Mutating a minibinder against a hydrogenase maturation factor

The target is a bacterial hydrogenase maturation factor.

Target sequence: MCLGIPGKVVAVNQDENWAVIESFGVQKKVSIALVDEEVAPGDYLMVHTGYALGKIDLKEAESSLKLWEEILFAKQPS

Starting binder sequence: SERLVDILRALISRVRQLRAAFGEDASEEDLMRLMRRMARRWLREELGGPSEENVRLLMDGVREYMRSGDEERAVRDFRRRIQ

The two are predicted to dock like this:
């Protein structure tokens, strides 16, 4: 069920296969070893369990982050 | 007041969700910053505006929960502080 929160790339190390992404002011290091295209700062990544699964376009990223914002910032806890 | 306690319990529940969503490697400092944003928003919605004291007390309670893993202890300590 649980794709992680997508994020915007702020740093990349291609040699070590990781990127740092940012979502809602929180940075997280993820592996890009499973992404078979070039990753650059400013790209958005879809993430699962510490791994980026691929790049997503801005429109998809904005839609996903808007849903996550509603989930995270609504006061009705589960 | 019971509203502050309700807000603290909601924040604690959200810590569990955030840890699941961002993973174990997310900075505690970053998570606390996000939690403070939530607290300010919820205080505005429930009590007409955030006070710095209420934000601080709520964040102390959240931090206690993050340290101990014990929600009821964190709430009990929080109730004592808001008397």
């Amino acid at each position: 069920m649980c794709l992680g929160i997508p994020g915007k790339v702020v740093a990349v190390n291609q040699d070590e296969n990781w990127a740092v992404i940012e979502s809602f002011g929180v940075q997280k290091k993820v592996s890009i070893a499973l992404v078979d295209e070039e990753v650059a700062p400013g790209d958005y990544l879809m993430v699962h369990t510490g791994y980026a699964l691929g790049k997503i376009d801005l429109k998809e990223a904005e839609s996903s982050l808007k849903l996550w914002e509603e989930i995270l910032f609504a006061k009705q806890p589960s | 007041s019971e509203r502050l306690v309700d807000i603290l319990r909601a924040l604690i529940s959200r810590v569990r969700q955030l840890r699941a969503a961002f993973g174990e490697d997310a900075s505690e400092e970053d998570l606390m910053r996000l939690m403070r944003r939530m607290a300010r928003r919820w205080l505005r919605e429930e009590l007409g505006g955030p006070s710095e004291e209420n934000v601080r007390l709520l964040m102390d309670g959240v931090r206690e929960y993050m340290r101990s893993g014990d929600e009821e202890r964190a709430v009990r300590d929080f109730r004592r502080r808001i008397q």

All structures and outcomes below are computed predictions, and none has been measured in an experiment.

The first variant of the binder has glutamine in place of Asp30 and leucine in place of Trp42, and it underperforms the starting design in silico. Both sites lie on helix 2. Asp30 rests against target Val26 and hydrogen-bonds to the Gln27 backbone, while Trp42 covers target Phe73, Ala74 and Lys75 and bonds to the Phe73 backbone. Leucine has neither the broad ring nor its hydrogen-bond donor, a plausible cost, though the variant cannot be placed reliably on the target. The starting design remains the parent sequence.

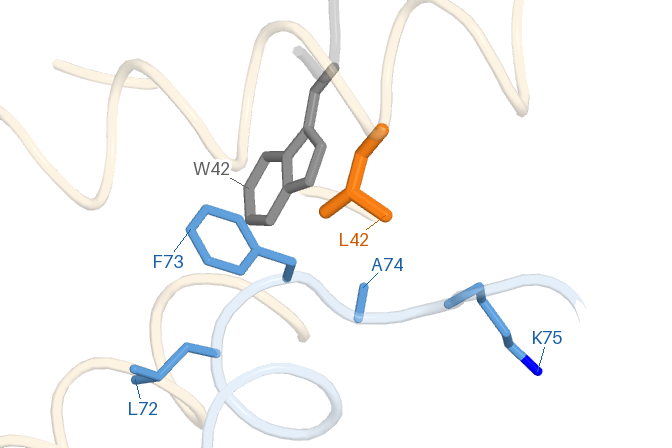
Leucine (orange) in place of binder Trp42 (gray), with target Leu72, Phe73, Ala74 and Lys75 in blue. The close-ups each come from a single predicted structure, whose polar contacts are dashed; a bond that most other predictions lack is treated as absent in the text.

Glutamine in place of Arg37, tyrosine in place of Trp42 and aspartate in place of Glu46 are together predicted to be damaging. In the parent sequence, Arg37 and Trp42 both lean on target Phe73, and Glu46 forms a salt bridge with target Lys75. Each replacement is smaller and may fall short of its partner, but no dependable pose emerges to confirm this.

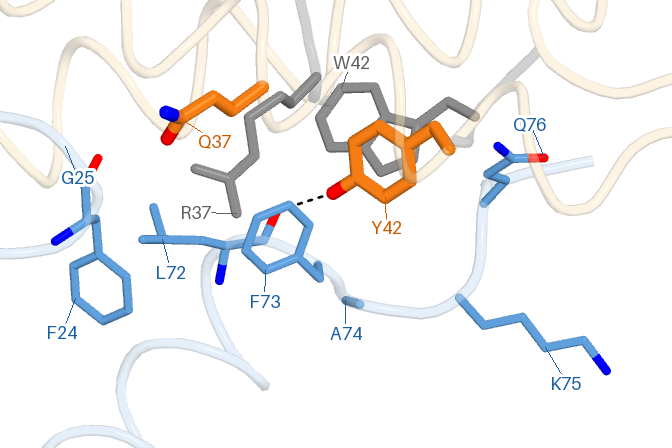
Tyrosine in place of Trp42 and glutamine in place of Arg37, near target Phe24, Phe73 and Lys75.

Valine in place of Ala10, paired with leucine in place of Trp42, is expected to hurt. Ala10, on helix 1, only grazes target Lys75 and Pro77, and the variant's binding mode is uncertain. The recurring loss of the tryptophan ring is the likelier cause, although it is not isolated here.

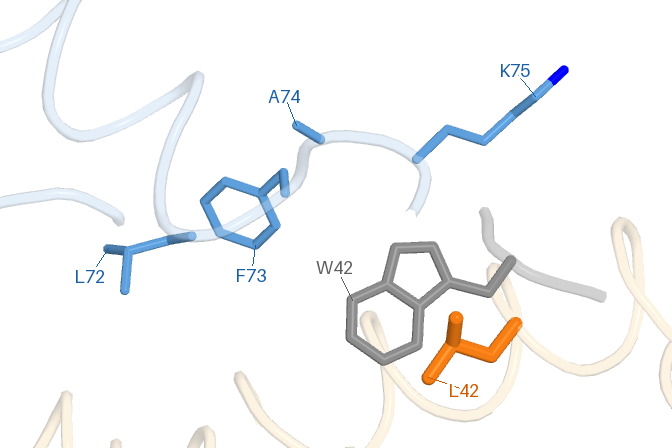
Leucine in place of Trp42, beside the target stretch from Leu72 to Lys75.

With glutamine in place of Asp30 and aspartate in place of Trp42, binding is predicted to weaken. The new contacts cannot be assigned, but aspartate would put a small, charged group where a large ring covers target Phe73. Leucine, tyrosine and aspartate at binder position 42 all accompany a setback, which suggests a preference for tryptophan. The parent sequence is unchanged.

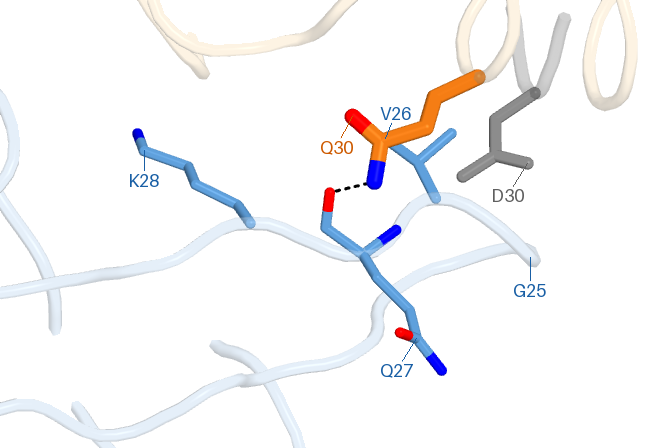
Glutamine in place of Asp30, with target Gly25, Val26, Gln27 and Lys28.

A variant with glutamine in place of Ala10, valine in place of Ala21 and leucine in place of Phe22 outperforms the parent sequence in silico. Gln10 reaches much farther than alanine, lying against target Lys75 and Gln76 and hydrogen-bonding to the Gln76 backbone. Val21 keeps the hydrophobic contacts with target Ile5 and Trp68, adds Gly4, and forms a main-chain hydrogen bond with the Thr49 backbone. Leu22 still meets target Ile5 and Val26 but gives up the contact with Ser23 and a backbone hydrogen bond to Lys28. Elsewhere, binder Asp6 gains a salt bridge to target Lys75 and a hydrogen bond to Ser78, and binder Asp25 pairs with target Lys28. Helix 1 seems to sit better overall, though no single mutation can take the credit. All three enter the parent sequence.

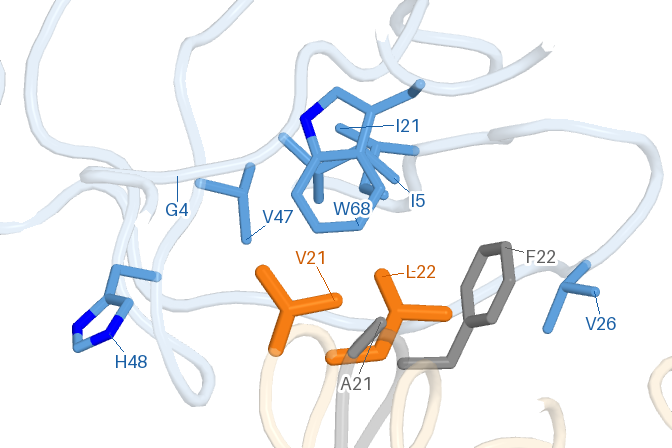
Leucine in place of Phe22 and valine in place of Ala21, among target Gly4, Ile5, Val26 and Trp68.

Arginine in place of Val21, serine in place of Leu22 and aspartate in place of Met38 are predicted to be severely damaging. Val21 and Leu22 cover target Ile5, and Met38 lies against target Leu72 and Phe73. Burying charged or polar groups on these greasy surfaces would strip them of water with little in return, which may be why no convincing complex is found.

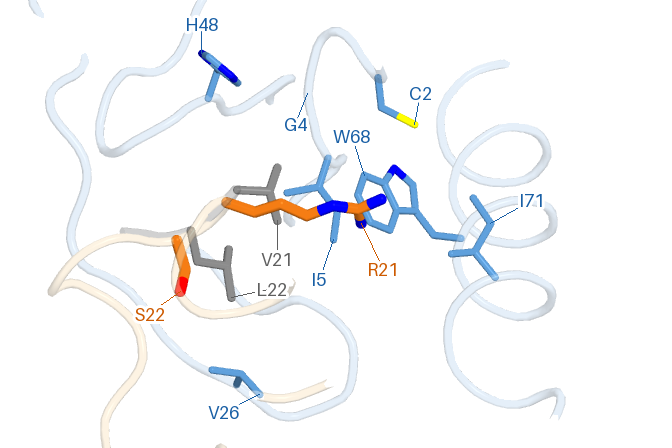
Arginine in place of Val21 and serine in place of Leu22, overlaid on the parent's pose near target Ile5, Val26 and Trp68.

Lysine in place of both Arg14 and Leu31 is expected to hurt greatly. Arg14 rests on target Leu72 and hydrogen-bonds to the backbone of Leu72 and Ala74, where a target helix ends and leaves carbonyls exposed. Lysine keeps the charge but is less able to bridge them than the broad guanidinium group. The other mutation puts a charge where Leu31 touches target Val26. With the pose unresolved, either could be responsible.

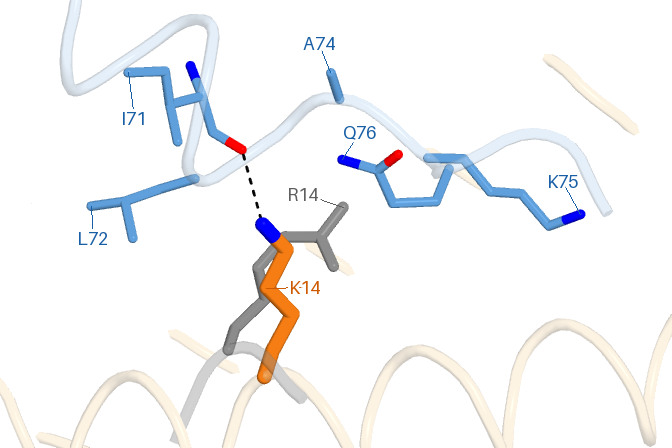
Lysine in place of Arg14, with target Ile71, Leu72 and Ala74.

On its own, valine in place of Arg37 underperforms by a wide margin in silico. The long arginine side chain lies against target Phe73, and without it the binder has no well-defined placement. Valine probably cannot span that distance, and its low helix propensity may also count against it here.

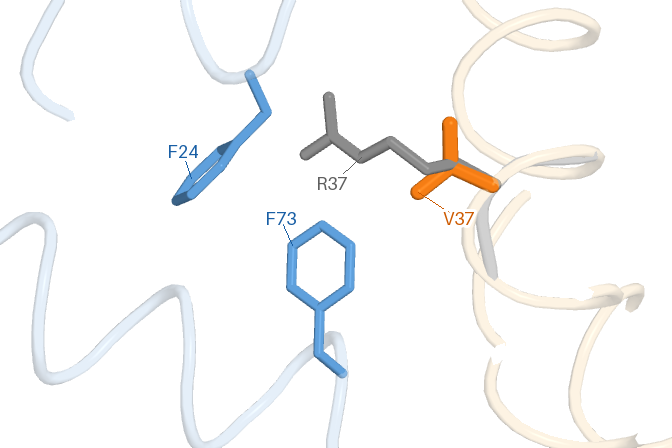
Valine in place of Arg37, superimposed on the parent's pose beside target Phe24 and Phe73.

Histidine in place of Asp6 is predicted to weaken binding. Aspartate forms a salt bridge with target Lys75 and a hydrogen bond with Ser78, whereas histidine bonds to the Gln76 backbone and rests against Ser78. Binder Ile7 also loses its contact with target Lys75. New packing of binder Asp25 on target Lys28 and binder Arg41 on target Phe73 apparently does not compensate, suggesting that the charge pair is worth more. Asp6 stays.

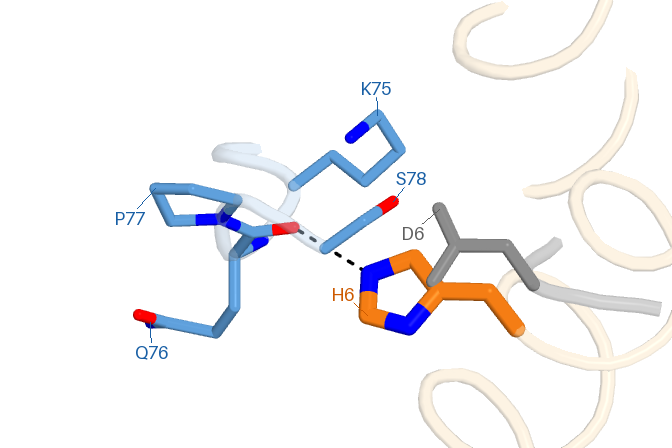
Histidine in place of Asp6, alongside target Lys75, Gln76, Pro77 and Ser78.

Valine in place of both Ala26 and Arg41 is predicted to be advantageous. Binder position 26, in the loop between helices 1 and 2, only skims target Val26 and Lys28 as alanine, and Gln27 too as valine. Position 41 hardly meets target Phe73 before or after. Meanwhile, binder Arg37 gains a hydrogen bond to the target Phe24 backbone, and binder Leu31 loses contact with target Val26. The direct contacts do little to explain the gain. Both valines join the parent sequence.

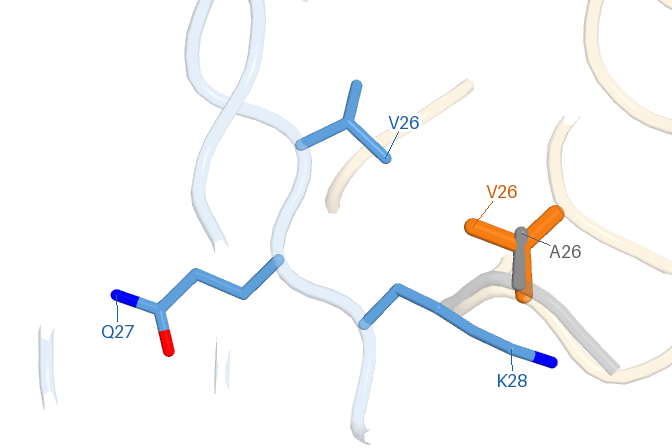
Valine in place of binder Ala26, near target Val26, Gln27 and Lys28.

Restoring arginine in place of Val41 is expected to hurt. Arginine makes fuller contact with target Phe73, yet binder Val21 loses its contact with target Gly4, and binder Arg37 its bond to the target Phe24 backbone. This reversal shows that Val41 contributes in its own right, perhaps because a compact residue lets the rest of the interface settle. The valine is kept.

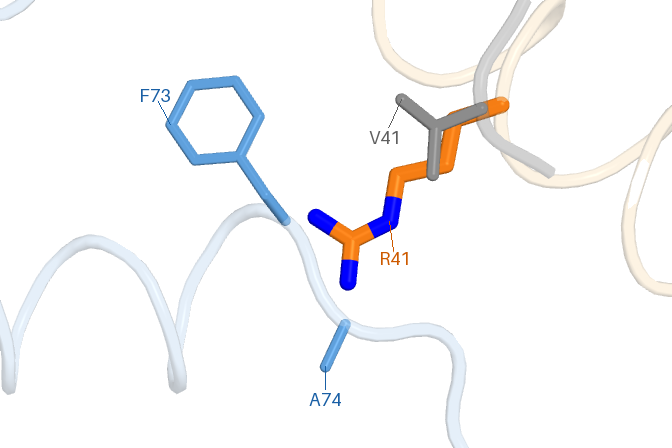
Arginine in place of Val41, next to target Phe73 and Ala74.

The variant with leucine in place of Gln10, histidine in place of Arg33 and isoleucine in place of Leu34 strongly underperforms in silico. In the parent sequence, Gln10 and Arg33 hydrogen-bond to the target backbone at Gln76 and Gly25 respectively, and Leu34 nestles among target Phe24, Val26 and Phe73. A leucine side chain cannot hydrogen-bond, histidine has less reach than arginine, and isoleucine branches closer to the backbone. Any of these could matter, and the modelled complex is too uncertain to distinguish them.

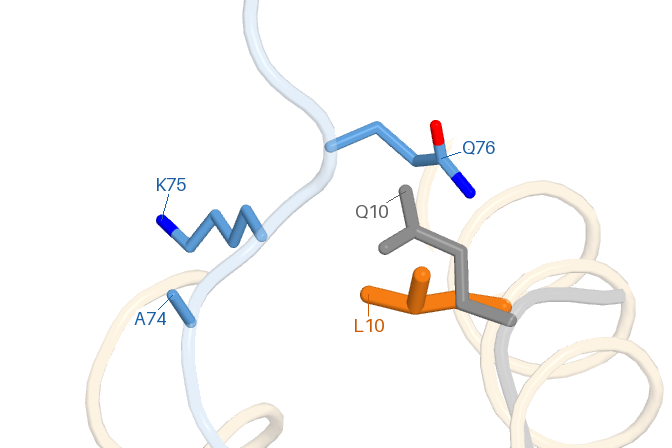
Leucine in place of Gln10, with target Ala74, Lys75 and Gln76.

Histidine in place of Ile7, phenylalanine in place of Leu22 and tyrosine in place of Asp25 are predicted to weaken binding sharply. Ile7 lies along target Lys75, Leu22 now touches target Ile5 and makes a backbone hydrogen bond to Lys28, and Asp25 pairs with that same lysine. No trustworthy pose results. Since the starting design accommodates Phe22, suspicion falls somewhat more on the lost salt bridge and the change at position 7.

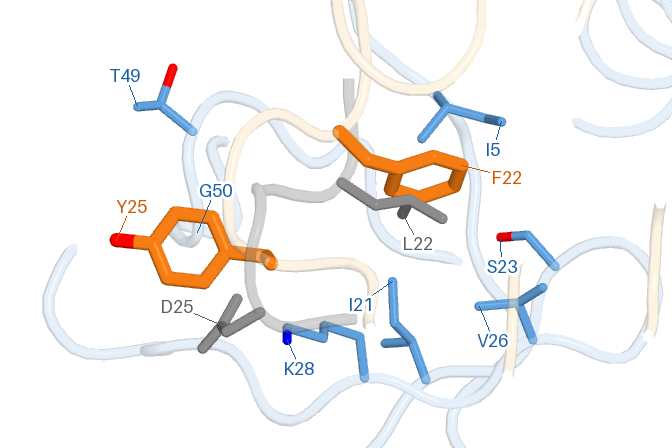
Phenylalanine in place of Leu22 and tyrosine in place of Asp25, near target Ile5, Val26 and Lys28.

Combining tryptophan in place of Arg14, glutamine in place of Leu22 and serine in place of Asp30 is predicted to be highly damaging. Arg14 bonds to the target backbone at Ile71, Leu72 and Ala74, a network that a rigid indole is unlikely to reproduce. Glutamine would bring polarity to target Ile5, and serine may not reach the target Gln27 backbone. These remain inferences, as the variant finds no clear seat on the target.

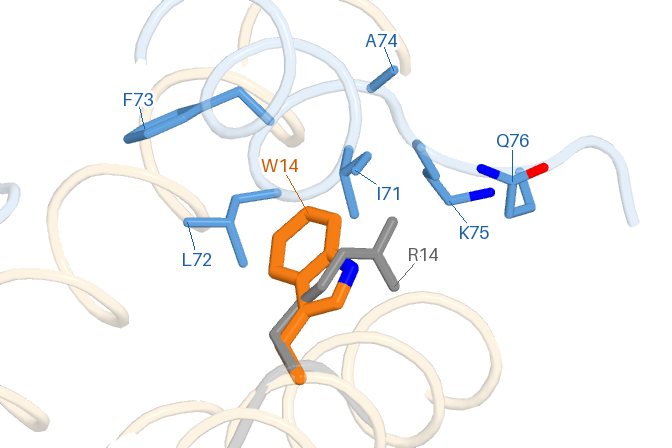
Tryptophan in place of Arg14, laid onto the parent's pose with target Ile71 through Gln76.

Glycine in place of Asp6, tyrosine in place of Leu18 and glutamine in place of Gly23 are expected to hurt substantially. Glycine removes the side chain that engages target Lys75 and Ser78, and may loosen helix 1. Leu18 sits against target Leu72, and loop residue Gly23 brushes target Lys28 and Thr49, so larger residues could crowd both sites. Their actual contacts cannot be predicted with confidence.

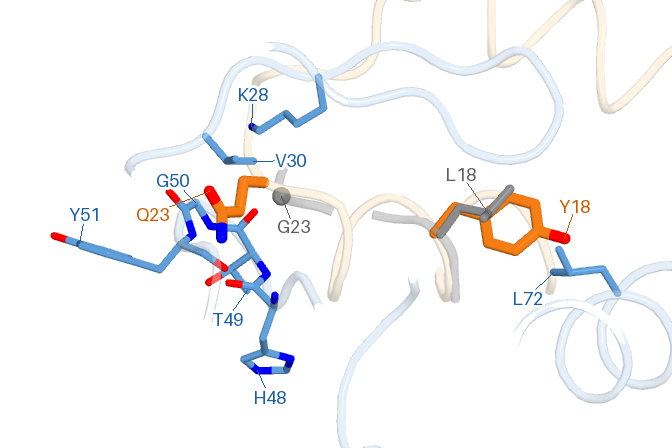
Tyrosine in place of Leu18 and glutamine in place of Gly23, overlaid on the parent's pose near target Lys28, Thr49 and Leu72.

With glutamate in place of both Asp25 and Leu34, the binder markedly underperforms in silico. Its placement is unreliable, but Glu25 at least keeps the charge that pairs with target Lys28. Glu34 seems the harsher mutation, because it would push a carboxylate into the hydrophobic cluster of target Phe24, Val26 and Phe73.

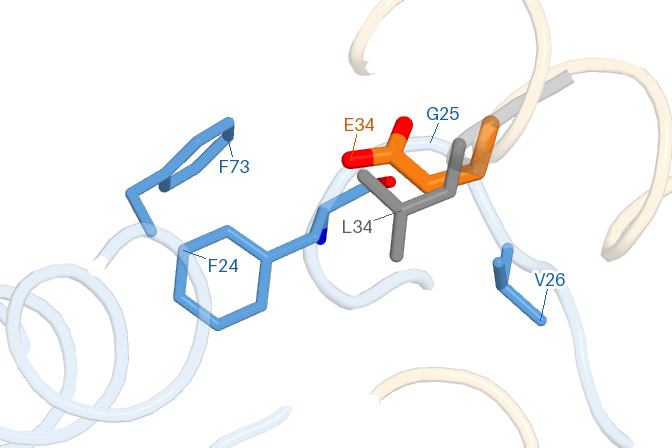
Glutamate in place of Leu34, with target Phe24, Gly25, Val26 and Phe73.

Methionine in place of Ile7 is predicted to be very damaging. Both side chains rest against target Lys75, and the only other difference is added packing between binder Asp6 and target Ser78. The contacts do not explain so large an effect. Ile7 stays in the parent sequence.

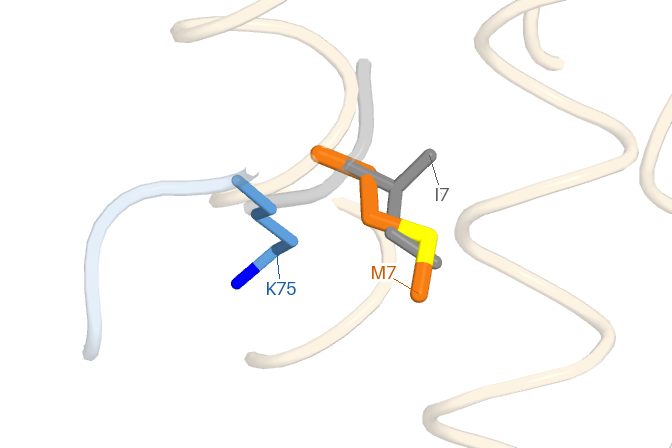
Methionine in place of Ile7, beside target Lys75.

Binding is predicted to weaken greatly with glutamine in place of Leu22 and valine in place of Met38. Gln22 preserves the contact with target Ile5 and the backbone bond to Lys28, though it sets an amide against a nonpolar surface. Val38 reaches target Phe73 but no longer Leu72, and binder Val21 loses its main-chain bond with target Thr49. Poorer hydrophobic coverage at either site could account for the result.

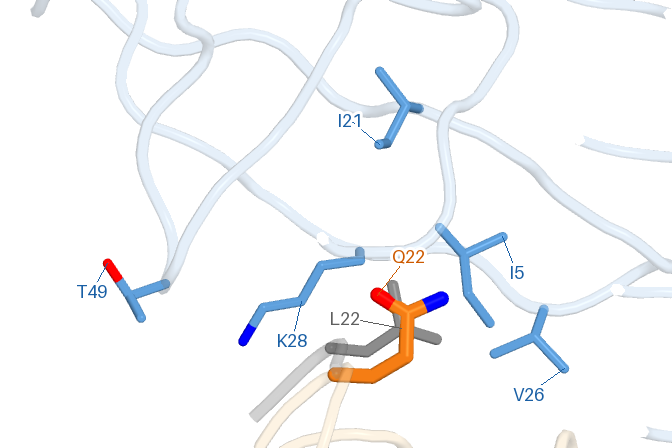
Glutamine in place of Leu22, among target Ile5, Ile21, Val26, Lys28 and Thr49.

Isoleucine in place of Met38 far outperforms the parent sequence in silico. Like methionine, it contacts both target Leu72 and Phe73, and binder Val41 now closes onto Phe73 as well. Isoleucine is less flexible than methionine and one carbon larger than valine, so it may fill this space more snugly while still reaching both partners. The mutation is kept.

This variant is the best design overall and is predicted to be far better than the start, from which it differs by Gln10, Val21, Leu22, Val26, Ile38 and Val41.

Final binder sequence: SERLVDILRQLISRVRQLRAVLGEDVSEEDLMRLMRRIARVWLREELGGPSEENVRLLMDGVREYMRSGDEERAVRDFRRRIQ

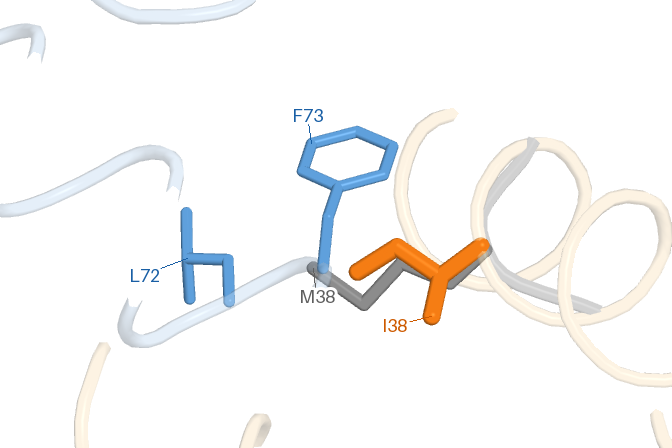
Isoleucine in place of Met38, with target Leu72 and Phe73.



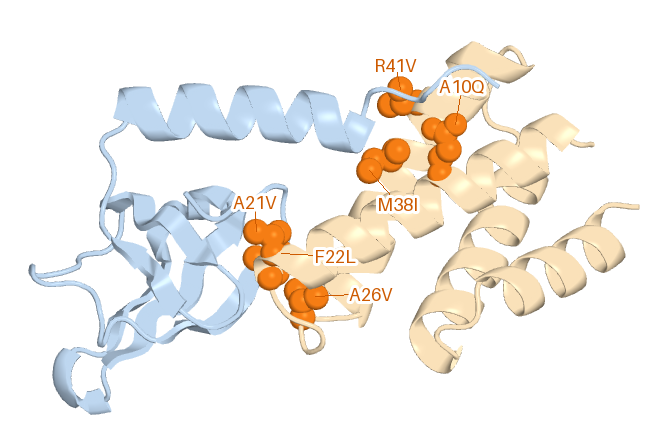
The final complex, with the target in pale blue, the binder in pale orange and the side chains that differ from the start as orange spheres.

The predictions favor a binder that covers two hydrophobic areas of this target with well-fitted aliphatic side chains. Binder Leu18, Leu34, Ile38 and Val41 cover the surface around target Leu72 and Phe73, while binder Val21 and Leu22 cover the one around target Ile5 and Trp68. Single mutations support isoleucine over methionine at position 38 and valine over arginine at position 41.

Around this core, the predictions favor side chains that hydrogen-bond to exposed target backbone: binder Gln10, Arg14, Asp30, Arg37 and Trp42. They also favor acidic partners for the target's lysines, with binder Asp6 and Glu46 at Lys75 and binder Asp25 at Lys28, and an isoleucine at position 7 lying along target Lys75. Of these, Asp6, Ile7 and Arg37 are backed by single mutations, while the evidence for the others comes from combinations.

The changes to avoid, according to the predictions, are charged or polar groups on the hydrophobic areas, shorter side chains in place of Arg14, Arg37 or Trp42, and loss of the salt bridges. Even conservative exchanges deserve individual checks, since isoleucine is strongly favored over methionine at both positions 7 and 38 despite touching the same target residues.